# Side-chain swaps in a minibinder against an HU family protein

The target, an HU family DNA-binding protein from Oscillospiraceae: MGTDYLVKRVAERTDSSPEQVEKMMSALFDTIAEATQTERFIPLDSCLGSLVVKEKQDRRKEITFRPSGTLRKRLKNVAGNAKIAG

The starting minibinder, 76 residues long: NSFNFNGKGPGTITVPIPLDSPHEVRKLAVMATFLKRATMLALERGDHEMARHLMRDVEEVERRLREAIEEAAAAN

This is the structural model for those sequences.
């Protein structure tokens, strides 16, 4: 499923079966994928941010994760001091 | 100094796909953005073990995404 690690960790935190978590997460991603057909801005969570769907000139679509304003401020401070990927 | 992130700043993740991609391609692209985001958060927290596991999931999802894009192109 591509999200096996997150499924395991969420199941551990919630004391739920991995199968139940996987089903819910799959439904979540299905729902978001359906929304990308019609919406250009998909809010997710106030702490995480939003997905922005952009149509490009060369028959491509870009799905962009845009962090929230609060998270962007924290990430900007980290980038100003050190490499985020480093 | 002023910072204007216009969608290109730190923490921004972009996954390009064909414009008329089928549901499965769009789903994999969404999953890839989430997993990459989770990986960055793990690195910010210093949790390198979690980041390593998440990066393997990113690789698997991106492999599936490339395959799904190729299948969609062949079907046209």
């Amino acid at each position: 499923m591509g999200t096996d690690y997150l499924v395991k960790r969420v199941a551990e935190r919630t004391d739920s079966s991995p199968e139940q978590v996987e089903k819910m997460m799959s439904a979540l991603f299905d729902t978001i994928a359906e929304a990308t057909q019609t919406e250009r801005f998909i809010p997710l969570d106030s702490c995480l941010g939003s997905l922005v769907v952009k149509e490009k000139q060369d028959r491509r679509k870009e799905i962009t994760f845009r962090p929230s304003g609060t998270l962007r401020k924290r990430l900007k401070n980290v980038a100003g001091n050190a490499k985020i990927a480093g | 100094n002023s910072f204007n992130f216009n969608g290109k700043g730190p923490g921004t993740i972009t996954v390009p796909i064909p414009l008329d991609s089928p549901h499965e391609v769009r789903k994999l692209a969404v999953m890839a953005t989430f997993l990459k985001r989770a990986t960055m958060l793990a690195l910010e927290r210093g949790d390198h073990e979690m980041a390593r596991h998440l990066m393997r999931d990113v690789e698997e999802v991106e492999r599936r995404l490339r395959e799904a894009i190729e299948e969609a192109a062949a079907a046209n």

In the starting model, a binder strand and the loop after it paired with the target's backbone from Arg59 to Phe65. The binder's first helix lay across a hydrophobic surface that included target Phe29, Ile32, Leu44 and Phe65, while its second helix met the target's N-terminus. All structures and binding effects described here were computed, and none were measured.

## The helices and the neighboring strand

The first design, T33I+D57L, was predicted to bind about as well as the start. In the first helix, Ile33 rested against target Leu51, Ile63 and Phe65, which threonine had only grazed. In the second, Leu57 touched target Gly2 and Thr3 but could not make Asp57's hydrogen bond to the backbone of target Tyr5. A gain and a loss may have cancelled, and neither swap was kept.

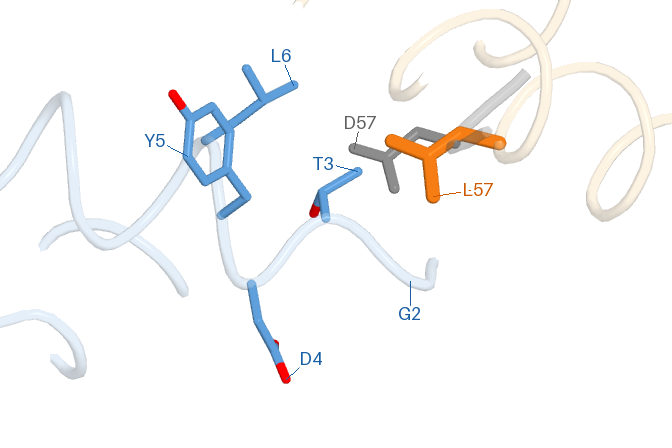
D57L near target Gly2, Thr3 and Tyr5, with the old side chain in gray, the new one in orange and target residues in blue. In every panel, a dashed line is a polar contact in that particular model; the text counts only contacts that most of the models share.

P16F+R37Y was computed to be favorable and became the working design. On the strand, Phe16 lay against target Arg60 and Glu62, where proline had made little contact. In the first helix, Tyr37 retained arginine's contacts with target Phe65 and Leu71 and added Pro67 and Leu75. An uncharged ring plausibly suited that hydrophobic patch better, although this design could not separate the two swaps.

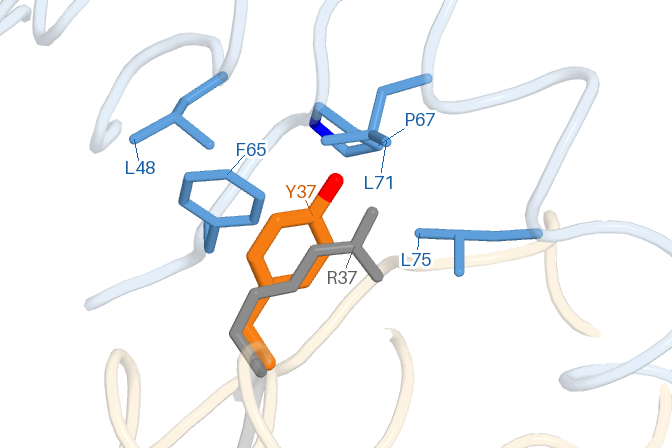
R37Y among target Leu48, Phe65, Pro67, Leu71 and Leu75.

With T33I alone added, the binder was predicted to bind more tightly, and the swap was carried forward. Thr33 had contacted target Phe65, while isoleucine reached Ile63 as well. Replacing a hydroxyl with more hydrocarbon probably improved the fit against these nonpolar side chains.

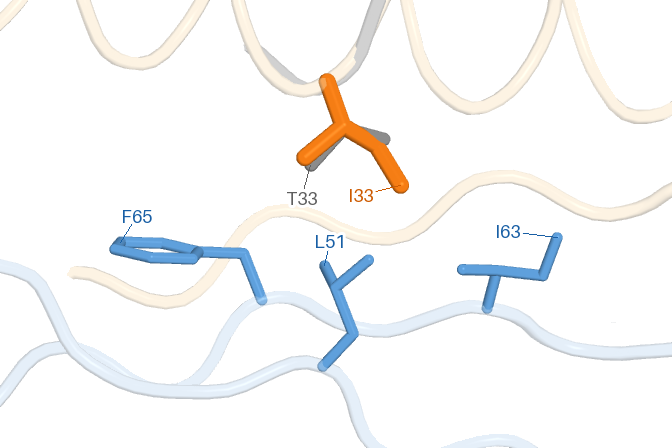
T33I beside target Leu51, Ile63 and Phe65.

I17D+R45Q was computed to be unfavorable and was dropped. On the strand, Asp17 preserved the backbone hydrogen bond to target Lys61, but its packing shifted from Lys61 to Ile63. In the first helix, Arg45 had lacked a steady partner, and Gln45 only brushed target Arg74. The likelier cost was putting a charge where isoleucine had packed, though neither swap was tested alone.

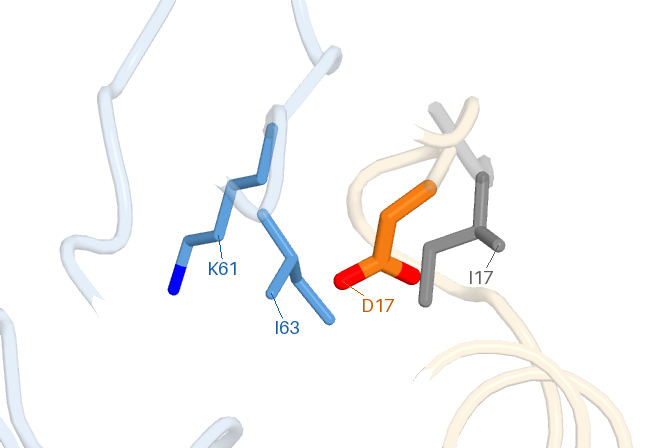
I17D next to target Lys61 and Ile63.

The F34W+D57S design was predicted to bind more weakly and was set aside. In the first helix, Trp34 still met target Phe29 and Ile32 but touched Leu48 in place of Leu44. Ser57 hydrogen-bonded to the target backbone at Gly2 instead of Tyr5. The bulkier ring, the shifted bond or both could have been responsible.

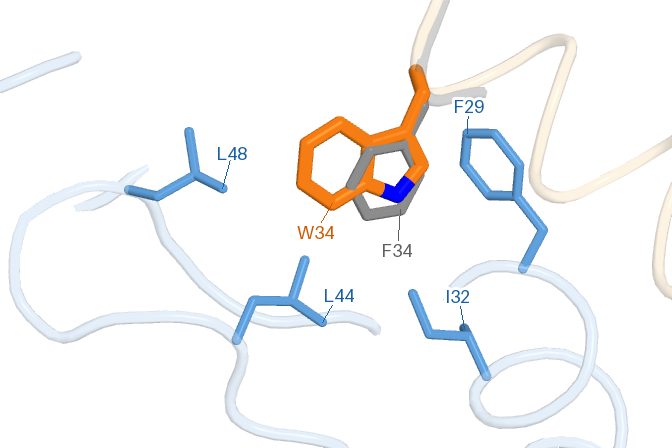
F34W among target Phe29, Ile32, Leu44 and Leu48.

G11A+V15P was predicted to bind far more weakly and was rejected. Loop position 11 made little contact as either glycine or alanine. On the strand, Val15's backbone hydrogen bond to target Ile63 disappeared, along with the bonds from binder Ile13 to target Phe65 and from binder Thr14 to target Thr64. Proline has no amide hydrogen and restricts the backbone, so it probably disrupted the strand pairing, though losing a flexible glycine may also have mattered.

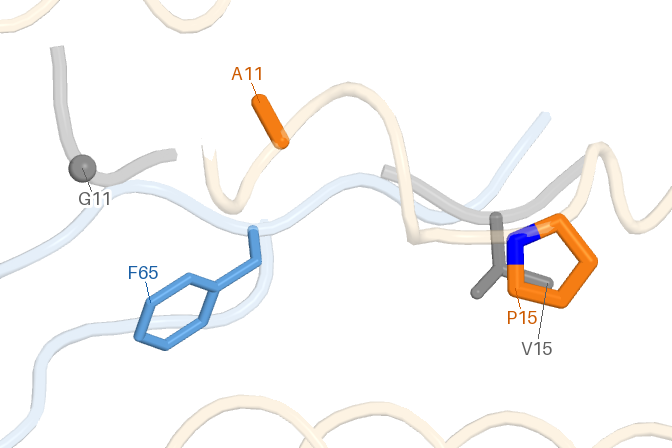
G11A+V15P near target Phe65, with the old binder laid onto the new pose.

D57E was computed to be neutral, so Asp57 stayed. The longer glutamate kept the hydrogen bond to the backbone of target Tyr5, added one to that of Asp4, and lay along Gly2 through Tyr5. These extra contacts brought no predicted benefit.

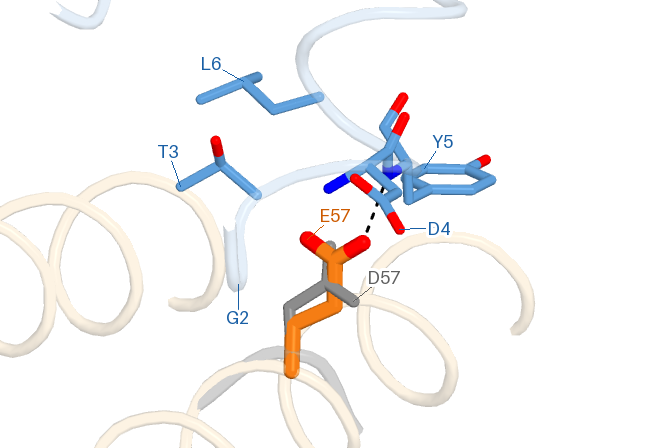
D57E alongside target residues Gly2 through Leu6.

The strand swap P18W was computed to be unfavorable and was not kept. Proline had only skimmed target Arg59, Arg60 and Lys61, whereas tryptophan settled against Arg60. Elsewhere, binder Phe16 lost touch with target Lys56, and binder Met31 with target Gly2. The contacts did not clearly explain the result, but proline may have helped shape the end of the strand.

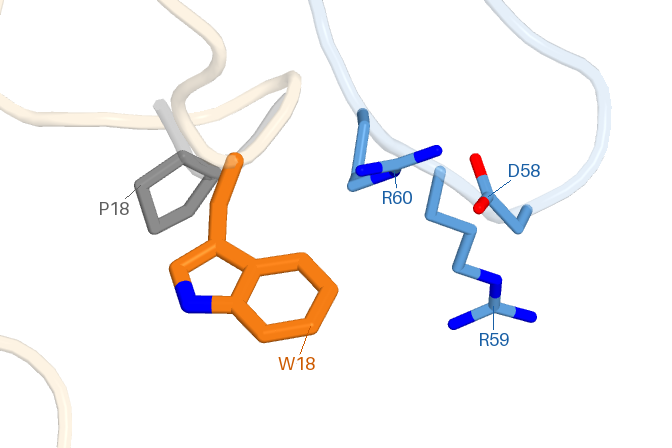
P18W beside target Asp58, Arg59 and Arg60.

For V15K+F34W, the prediction was weaker binding, and the working design stood. Lys15 maintained valine's backbone bond to target Ile63. Trp34 gained target Leu48 but this time lost Ile32, and binder Leu35 and Leu54 both lost target Leu6. Both designs containing Trp34 had now fared worse, which suggested that phenylalanine fitted better, although each carried a second swap.

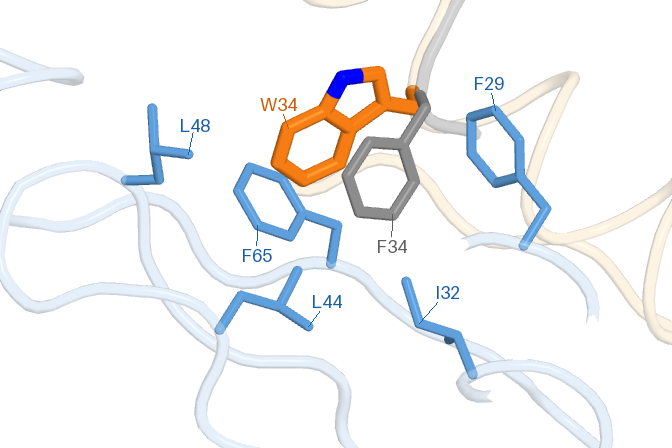
F34W with target Phe29, Ile32, Leu44, Leu48 and Phe65.

## The hydrophobic face and the strand's flanks

Y37I was predicted to bind more tightly and joined the working design. Tyr37 had by then been resting on target Leu48, Phe65 and Leu71, and isoleucine kept Leu48 and Phe65. Binder Leu43 also picked up target Ile84, while some other contacts lapsed. The contacts alone did not account for the gain, but a compact nonpolar side chain may have seated the helix better than arginine or tyrosine had.

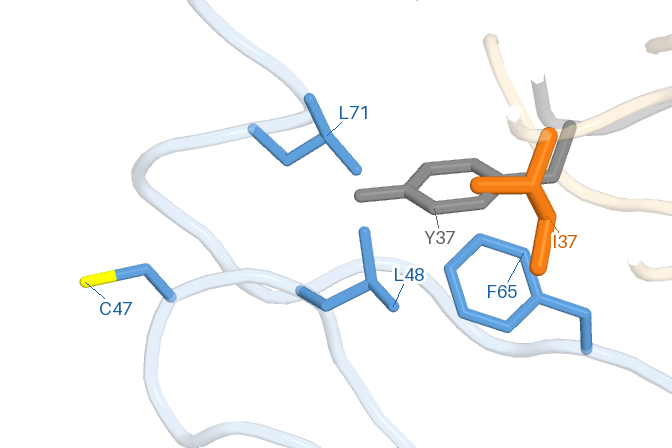
Y37I among target Cys47, Leu48, Phe65 and Leu71.

D20P left predicted binding essentially unchanged and was not adopted. Asp20, in the loop after the strand, had formed a salt bridge with target Arg59, whereas proline found no lasting partner. Either the bridge was worth little or a stiffer loop made up for it.

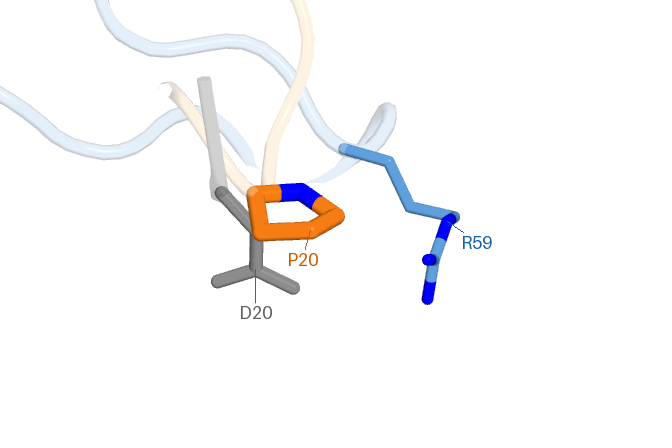
D20P near target Arg59.

Next, V30A was computed to be neutral, and valine was retained. Both side chains reached from the first helix to target Ile32, so valine's extra bulk appeared dispensable in this setting.

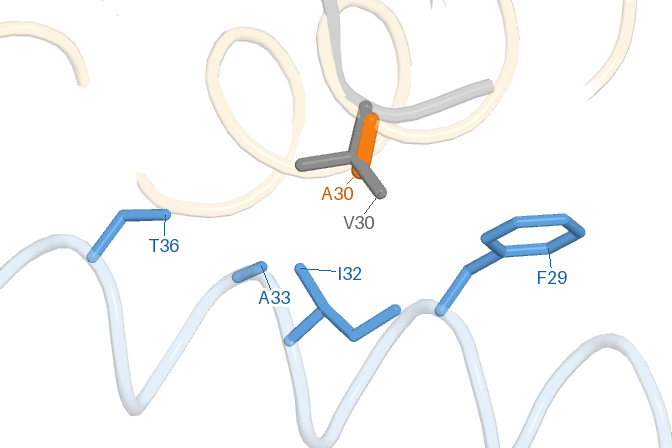
V30A facing target Phe29, Ile32, Ala33 and Thr36.

The reversal I33T was predicted to bind about as well as the working design, which kept Ile33. Threonine gave up the packing against target Ile63 and only grazed Leu51 and Phe65. Isoleucine had helped when binder position 37 was tyrosine, so its value may have depended on that neighbor one helical turn away.

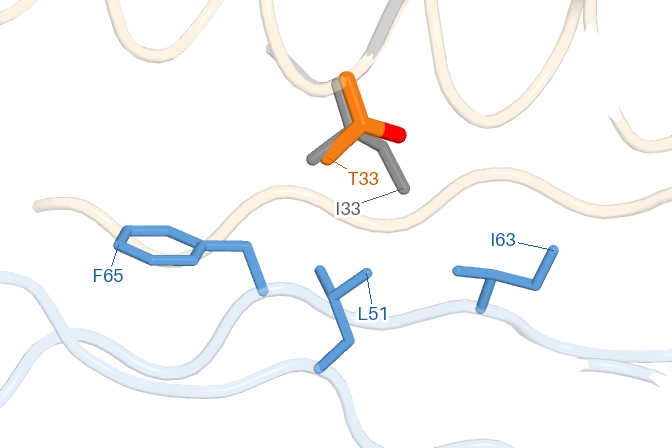
I33T beside target Leu51, Ile63 and Phe65.

Another reversal, F16P, was also computed to be neutral, and Phe16 remained. Proline largely lost the ring's contacts with target Arg60 and Glu62, at no evident cost. That pointed toward R37Y as the source of the earlier joint gain, although the binder had since changed at positions 33 and 37.

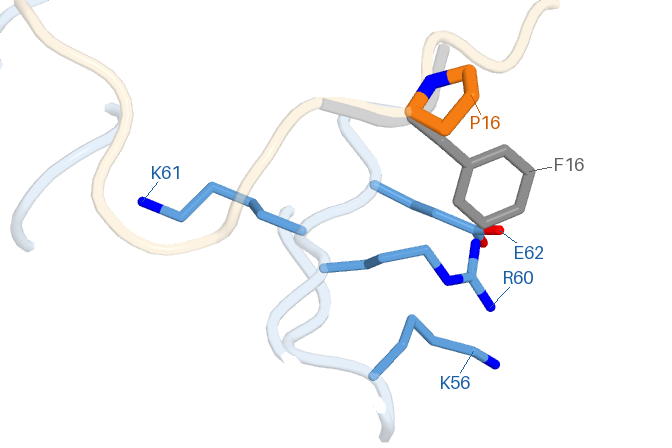
F16P near target Lys56, Arg60, Lys61 and Glu62.

K8R+F16L made no appreciable difference to predicted binding and was left out. Loop residue Lys8 had formed a salt bridge with target Glu62, which arginine did not maintain. Leu16 covered target Arg60 and Glu62 much as phenylalanine had, again suggesting a tolerant position.

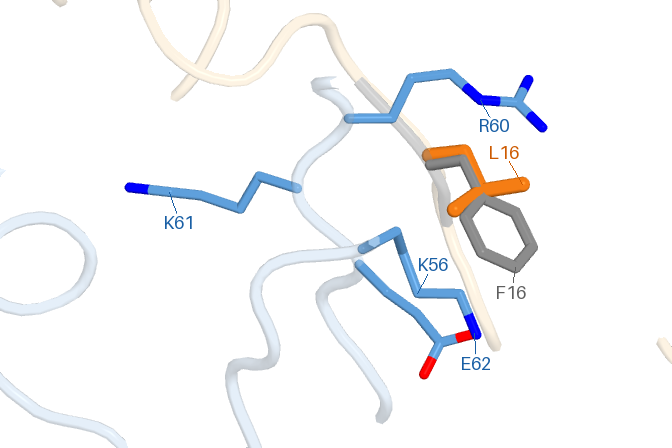
F16L near target Lys56, Arg60, Lys61 and Glu62.

## The target helix around Leu75

The G11M+L41M design was computed to be neutral and was not carried forward. Met11 reached from the loop onto target Leu75, which glycine had scarcely touched. In the first helix, Met41 stayed at the fringe of target Leu48, Leu71 and Arg74, as leucine had. Binder Ile37 lost its contact with target Leu48, possibly offsetting any gain.

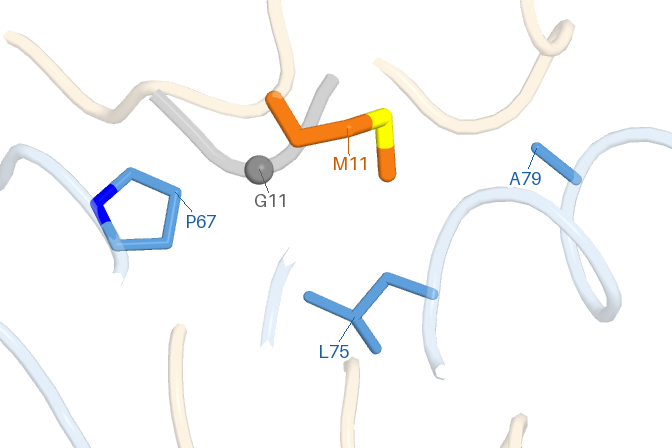
G11M with target Pro67, Leu75 and Ala79.

With M40Y, predicted binding again held level, so Met40 stayed. Methionine and tyrosine both leaned from the first helix onto target Leu75, and the ring offered no apparent advantage. Binder Pro10 gained contact with target Leu75, while binder Ile37 lost target Leu48.

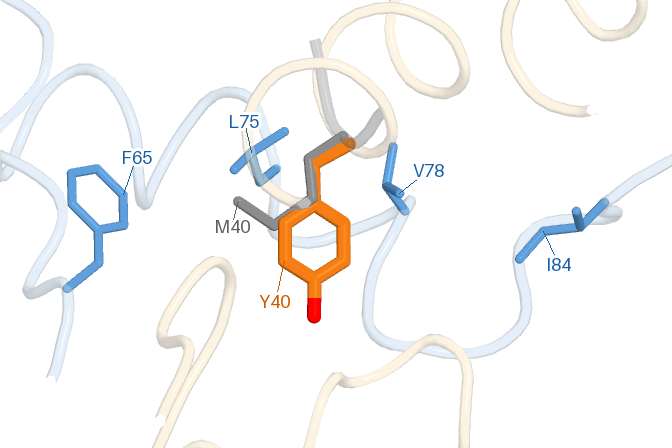
M40Y among target Phe65, Leu75, Val78 and Ile84.

## The interface as a whole

The best design overall carried P16F+T33I+R37I. It was predicted to bind far more tightly than the start, and its interface was modelled with confidence.

Its sequence: NSFNFNGKGPGTITVFIPLDSPHEVRKLAVMAIFLKIATMLALERGDHEMARHLMRDVEEVERRLREAIEEAAAAN

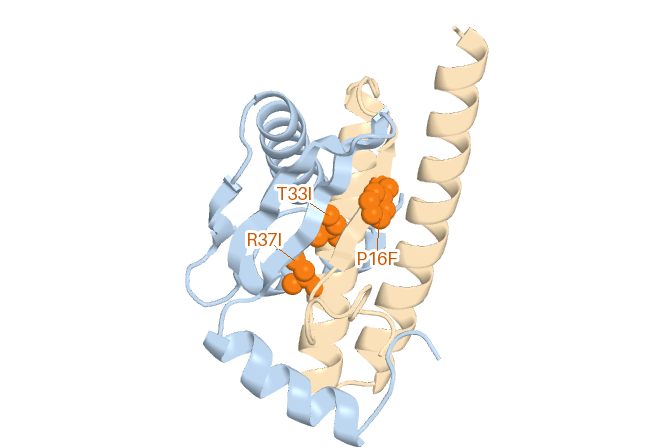
The whole final complex, with the target in pale blue, the binder in pale orange and the side chains that differ from the start as orange spheres.

The predictions favored a binder with intact strand pairing. Binder Ile13, Val15, Ile17 and Leu19 made backbone hydrogen bonds to target Phe65, Ile63, Lys61 and Arg59, respectively. The preferred designs had a strand-friendly residue at 15, a hydrophobic one at 17 and proline at 18, while position 16 accepted several shapes.

On the binder's first helix, the predictions favored nonpolar side chains of suitable size. Position 37, facing target Leu48 and Phe65, gave the clearest lesson: isoleucine outperformed tyrosine, which had probably improved on arginine. Phenylalanine appeared to suit position 34, against target Phe29, Ile32 and Leu44, and isoleucine at 33 helped in one setting but was optional in another.

Polar contacts bordered this core. Binder His23 and Lys27 engaged target Asp30, though neither was varied, and either acidic residue at binder position 57 could bond to the target's N-terminal backbone.

Above all, the predictions argued against proline at binder position 15, and also against aspartate at 17 and tryptophan at 18 or 34. Of these, only Trp18 was tested alone, so the accompanying swaps remained suspects too. Extra contacts at the rim did not by themselves improve predicted binding.